Changing a minibinder against an Actinomycetes carbohydrate-binding protein

The target is a carbohydrate-binding protein from Actinomycetes.

Target sequence: MSQATVATNHTGFTGTGFVDYTNVAGSYVQFSVPVSAAGTYTLKFRYANGSTADRPMAISVNGGTPVTVSFPPTANWDTWATASITVSLTAGTDTVRATATGAAGGPNLDSLDVS

Starting binder sequence: LPKRRRYFIDGEPAPDDRPLVLTQAEIDRLFAELARPGYYFLVGPPDPATGTHVARYRRARVEED

Every structure and outcome here is computed, and no binding has been measured.

Q: What do the loop changes P2→L and R36→Q do to the starting binder?

A: The modelled interaction gets weaker, so the start remains the running best. Binder position 2 loses its faint contact with target Y41, while position 36 still only grazes target S32. Binder V54 and R56 also let go of target Q3, which may matter more.

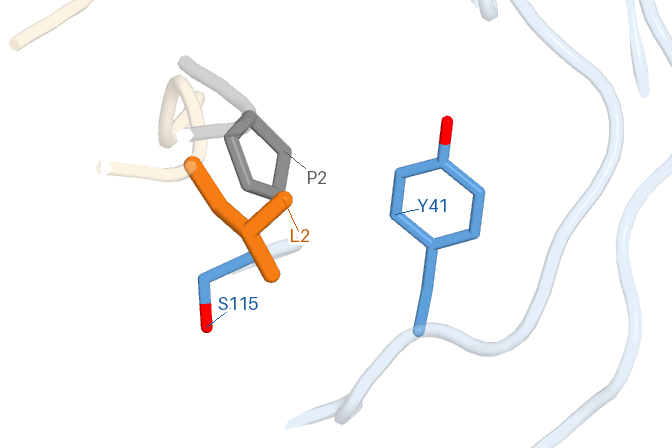
P2→L near target Y41 and S115, with the old side chain in gray, the new one in orange and target residues in blue. These views use one predicted model apiece and draw its polar contacts as dashes; the text follows the consensus of the predictions, so the two can differ.

Q: How does the binder fare with the loop change D10→T?

A: The modelled interaction gets stronger, and T10 joins the running best. The aspartate had no lasting partner, whereas the threonine rests against target T16. Binder I9 gains a backbone hydrogen bond to that residue, and binder R61 bonds to the backbone of target T14. A small, uncharged side chain probably helps the two loops settle together.

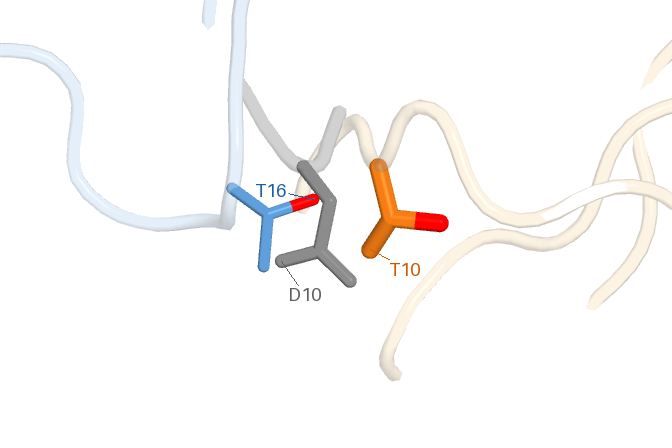
D10→T beside target T16.

Q: What follows from R4→Q in a loop and R56→L in strand 4?

A: A weaker modelled interaction, and both are dropped. Binder Q4 keeps a hydrogen bond to target D113 but cannot form arginine's salt bridge. Binder L56 leaves target Q3 and only brushes target A4. Either loss could be responsible.

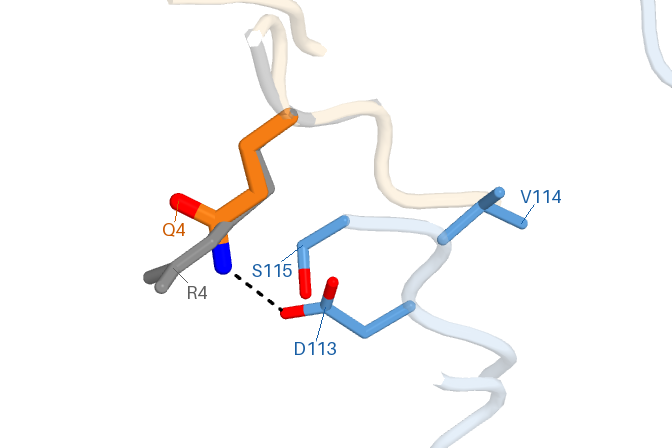
R4→Q with target D113, V114 and S115.

Q: What about G11→N and A35→G in loops, with F41→L in strand 3?

A: The modelled interaction holds about level, and the running best stands. Binder N11 adds contact with target V6, but binder T10 slips off target T16. Binder position 41 bonds to target Q30 through its backbone, which leucine can also do, and position 35 still just skims target S32.

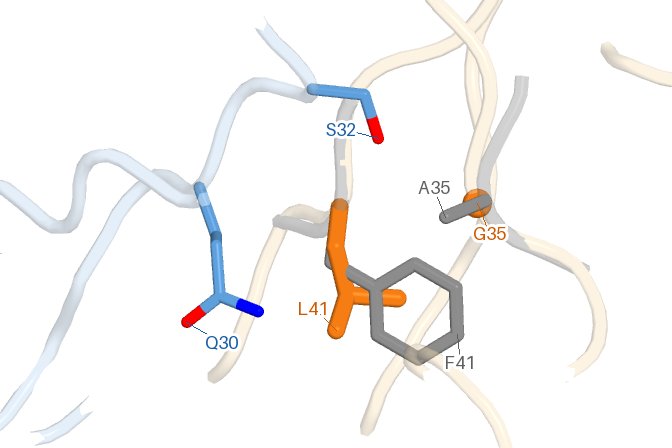
F41→L and A35→G with target Q30 and S32.

Q: What does G11→N do alone?

A: It leaves the modelled interaction essentially unchanged and is not kept. Like glycine, the asparagine makes a backbone hydrogen bond to target T16. Contact with target V6 again arrives as binder T10 loses its packing, so the effects may cancel.

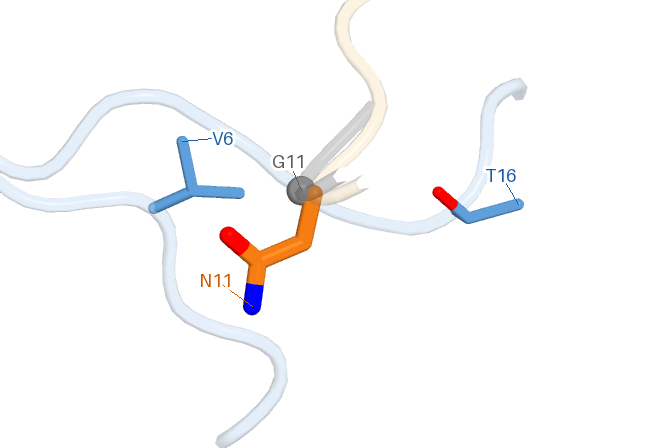
G11→N with target V6 and T16.

Q: And if G11→N and F41→L come with H53→R in strand 4?

A: The modelled interaction strengthens, and all three enter the running best. Where histidine had no stable contact, the longer binder R53 hydrogen-bonds to the backbone of target G26. Binder N11 touches target V6, and L41 keeps its backbone bond to target Q30. The arginine is a plausible contributor, but this step tests only the combination.

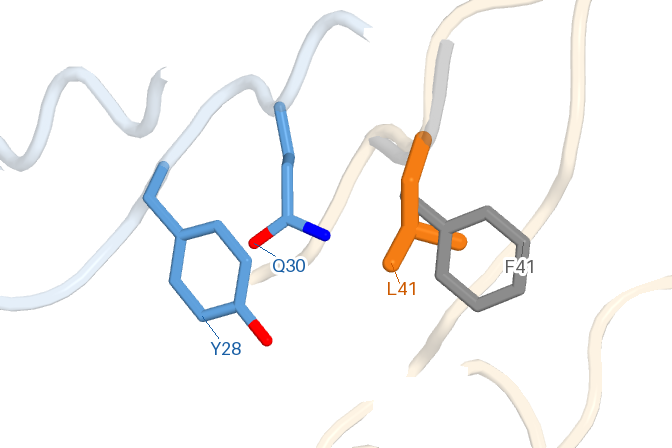
F41→L with target Y28 and Q30.

Q: How does I27→H in the binder's helix turn out?

A: The modelled interaction is much the same, so I27 stays. The isoleucine hardly reached target Y28, while histidine lies against it and hydrogen-bonds to both it and target R97. Binder Q24 loses its own hold on that tyrosine, however, so one polar partner seems to replace another.

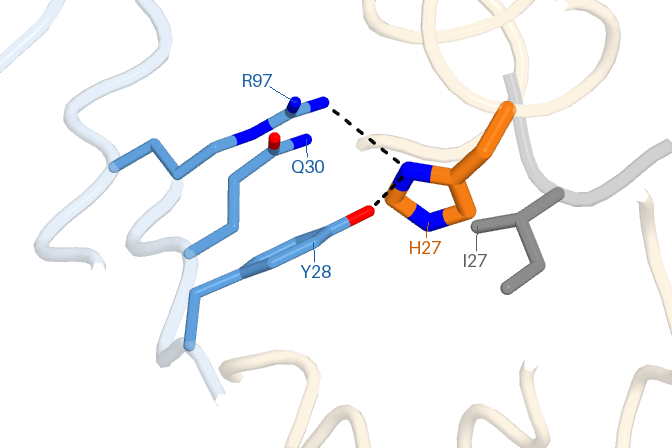
I27→H with target Y28, Q30 and R97.

Q: What is the effect of I9→A in strand 1?

A: The modelled interaction weakens, and I9 is retained. Isoleucine nestles among target V6, G17, F18, V19, F31 and D110, whereas alanine packs only against target F18. The backbone bond to target T16 goes too, though the one to target D110 survives. A methyl group is probably too small for this largely hydrophobic patch.

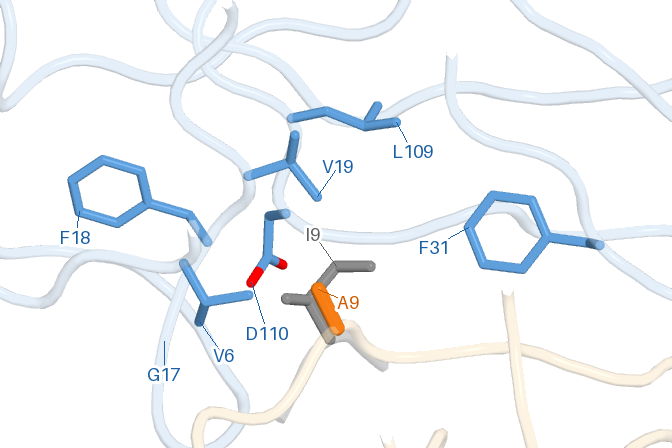
I9→A among target V6, G17, F18, V19, F31 and D110.

Q: Where do Q24→L in the helix and P45→F in a loop lead?

A: To a much weaker modelled interaction, so neither is kept. Leucine cannot make glutamine's hydrogen bond to target Y28 and loses touch with the ring. Binder F45 keeps proline's contacts with target S2, V24 and G26, but gives up target T22 while gaining a backbone bond to target S27. The cost cannot be assigned to either change alone.

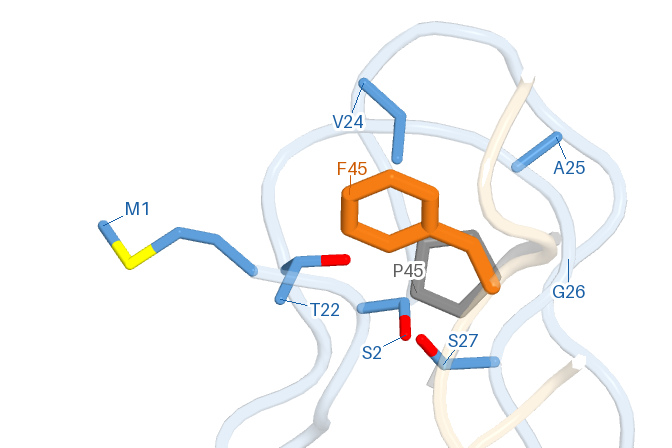
P45→F with target S2, T22, V24, G26 and S27.

Q: What happens with R5→F and R6→Y in strand 1, plus R56→K?

A: The modelled interaction becomes far weaker, and the arginines stay. Binder F5 loses the hydrogen bond to the backbone of target P34, binder position 6 moves from target D113 to target S111, and position 56 trades its bond to target Q3 for contact with target Y21. The whole binder shifts, suggesting that some of these arginines help position it.

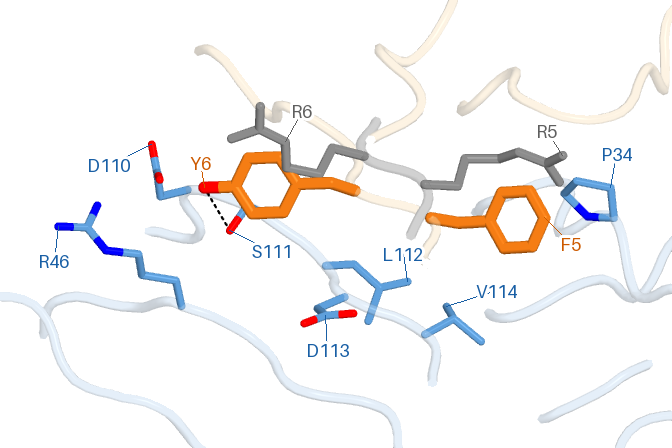
R5→F and R6→Y with target P34, S111, D113 and V114.

Q: How about R5→E together with L42→Y in strand 3?

A: The modelled interaction weakens sharply, and the pair is discarded. Glutamate keeps the backbone pairing with target V114 but cannot donate arginine's hydrogen bond to target P34. Binder Y42 still touches target T5 and V19, exchanging target A4 for target S27, while binder P45 loses target S2 and T22.

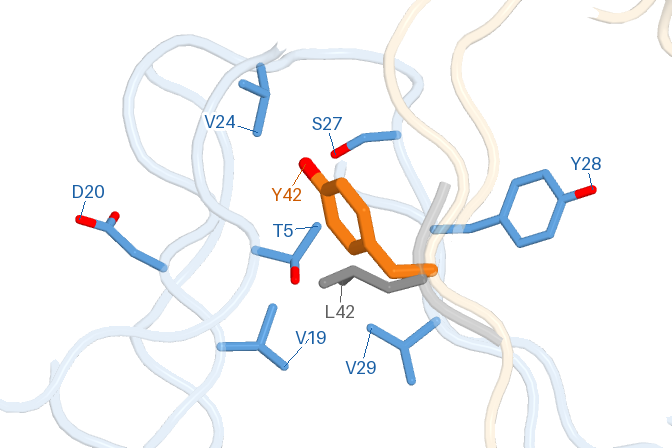
L42→Y with target T5, V19 and S27.

Q: What comes of the strand changes I9→T, V43→T and R53→K?

A: A far weaker modelled interaction, leaving the running best as it is. Binder T9 adds hydrogen bonds to the backbone of target L109 and D110, but its packing shrinks to target V19 and F31. Binder K53 loses the bond to target G26, while T43 meets target Y28 much as valine did. The contacts point toward binder positions 9 and 53 without separating them.

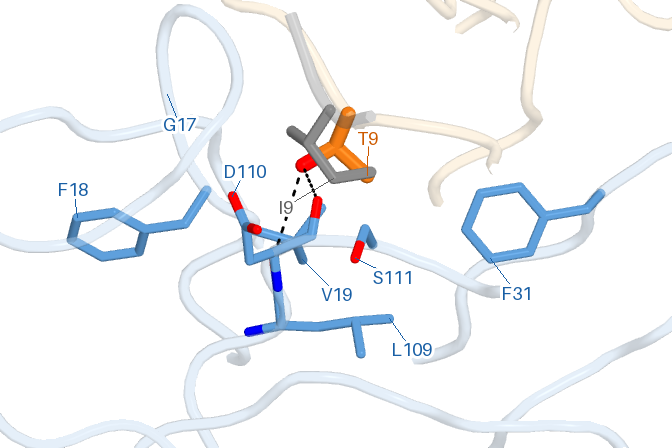
I9→T with target V19, F31, L109 and D110.

Q: What if I9→P is paired with Y40→F in strand 3?

A: The modelled interaction gets weaker, and neither is carried forward. Proline, which has no backbone NH, loses the pairing with target T16 and D110 and touches only target V19 and F31. Binder F40 keeps target F31 but loses target V29. Disrupted strand pairing is a likely part of the cost.

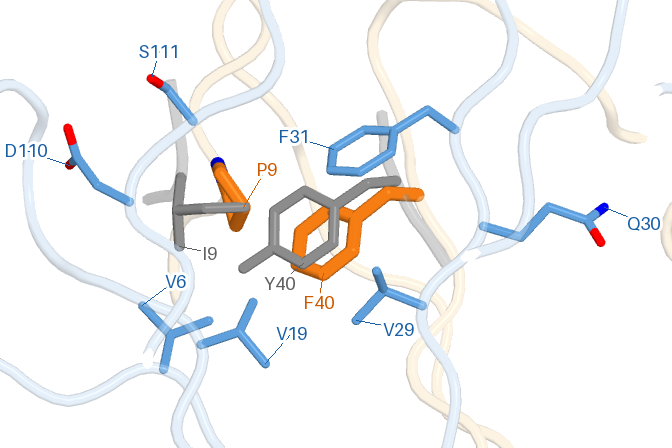
I9→P and Y40→F with target V19, V29, F31 and D110.

Q: How does V54→D in strand 4 play out?

A: It weakens the modelled interaction, so valine remains. Both side chains lie against target Q3, and the contacts do not explain the result. Aspartate's charge, or its poorer fit to strands in general, might be involved.

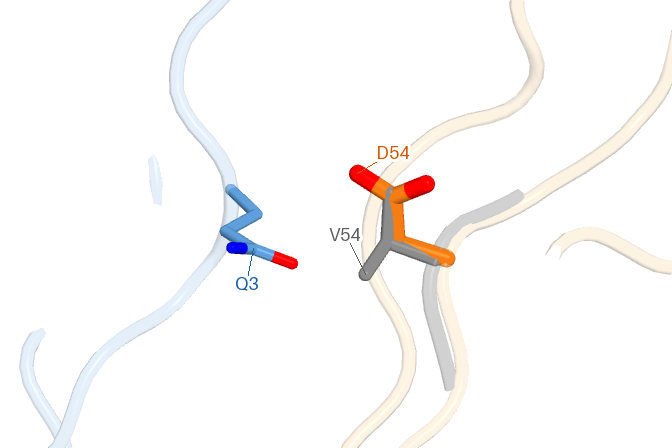
V54→D beside target Q3.

Q: What does L42→Y do by itself?

A: The modelled interaction comes out weaker, and L42 stays. Tyrosine leaves target A4 but reaches target Y21 and V29 and hydrogen-bonds to target T22 and S27. Meanwhile binder P45 loses target S2 and G26, and binder V54 loses target Q3. The larger ring may disturb its neighbours more than its new bonds repay. The steeper fall when R5→E accompanied it suggests that the glutamate had its own cost.

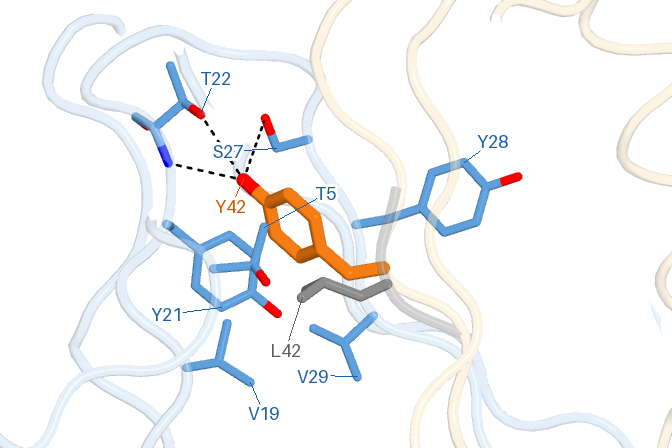
L42→Y among target T5, V19, Y21, T22, S27 and V29.

Q: What results from Y7→R in strand 1, L34→I in the helix and P45→K?

A: The modelled interaction is much weaker, and all three are set aside. Binder Y7 lay against hydrophobic target F31, V33 and L112, a poor setting for a charge, and the arginine instead meets target S111 and forms a salt bridge with target D113. The binder moves, and its R4 loses that same salt-bridge partner. Binder K45 exchanges proline's contacts for target Q3, while position 34 has no regular partner either way.

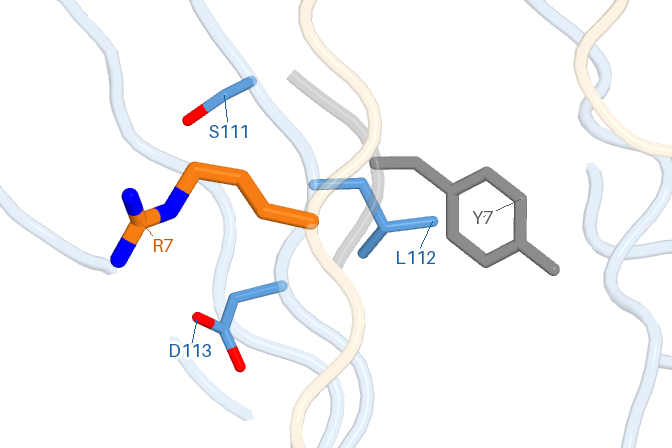
Y7→R with target S111, L112 and D113, the old binder overlaid on the new pose.

Q: How do F8→H in strand 1 and D16→P in a loop fare?

A: The modelled interaction grows stronger, and both join the running best. Phenylalanine touched target T14 and S111. Histidine keeps only the former but adds a hydrogen bond to it, which may suit this polar spot. Binder R6 also gains a salt bridge with target D113. Binder position 16 has no lasting contact before or after, yet proline could stiffen its loop, so either change may contribute.

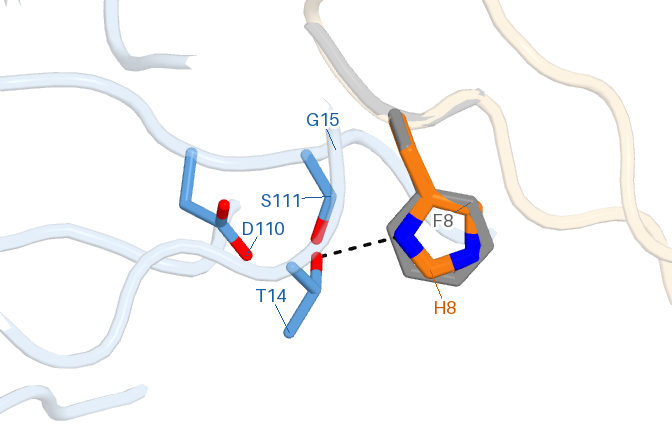
F8→H with target T14, G15, D110 and S111.

Q: What do the neighbouring changes R6→A and Y7→E bring?

A: A much weaker modelled interaction, so neither survives. Alanine gives up the salt bridge with target D113. Glutamate keeps the backbone bond to target L112 but loses the ring's packing against target F31, V33, L112 and V114. Backbone pairing apparently cannot make up for these side chains.

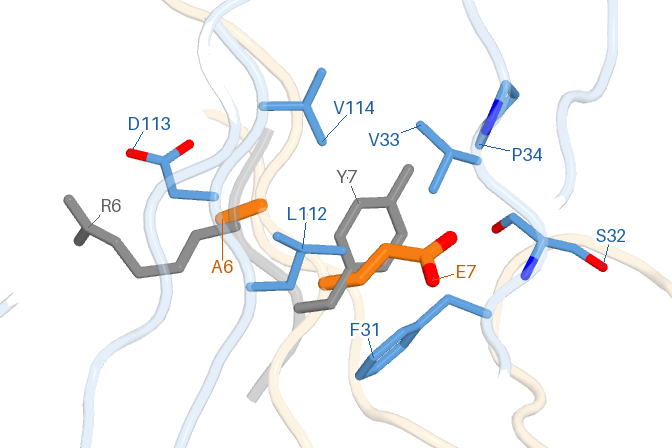
Y7→E and R6→A with target F31, V33, L112, D113 and V114.

Q: What happens with K3→Y and D47→P in loops, plus Y39→Q in strand 3?

A: The modelled interaction weakens greatly, and the running best is unchanged. The variant cannot be placed reliably on the target. Beforehand, binder K3 only grazed target V114, binder D47 target M1, and binder Y39 target Q30, F31 and S32. Such light contacts do not explain so large a loss.

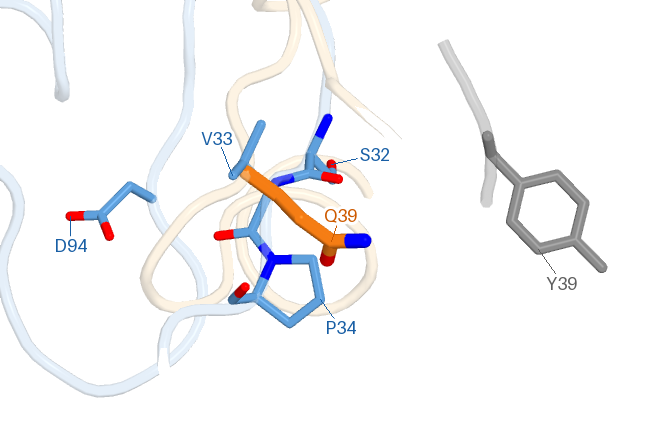
Y39→Q near target S32, V33, P34 and D94, with the variant overlaid on the earlier design's pose.

The best design overall carries D10→T, G11→N, F41→L, H53→R, F8→H and D16→P. Its modelled interaction is far stronger than that of the start, and its interface is predicted with confidence.

Final binder sequence: LPKRRRYHITNEPAPPDRPLVLTQAEIDRLFAELARPGYYLLVGPPDPATGTRVARYRRARVEED

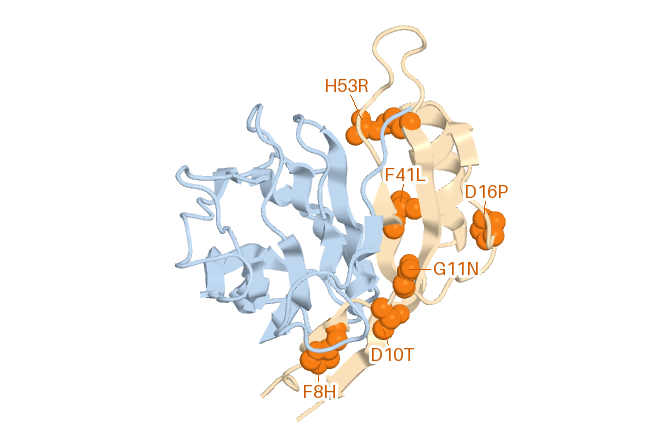
The final complex, with the target in pale blue, the binder in pale orange and side chains that differ from the start as orange spheres.

For this target, the predictions favor a binder that pairs backbone to backbone along two strands: binder positions 5, 7 and 9 with target V114, L112 and D110, and binder positions 41 and 43 with target Q30 and Y28. Hydrophobic side chains fill in around that pairing. Single changes support isoleucine at binder position 9, leucine at 42 and valine at 54, while combined changes suggest keeping tyrosine at 7 and proline at 45.

Around this core, the predictions favor well-placed polar groups, though mostly on the evidence of grouped changes. These are binder arginines at 4 to 6 for target D113 and the backbone of target P34, histidine at 8 for target T14, threonine at 10 for target T16, glutamine at 24 for target Y28 and arginine at 53 for target G26. They disfavor small, polar or proline replacements at binder position 9, a charge at 7, acids at 5 or 54, and tyrosine at 42, even when it brings extra hydrogen bonds.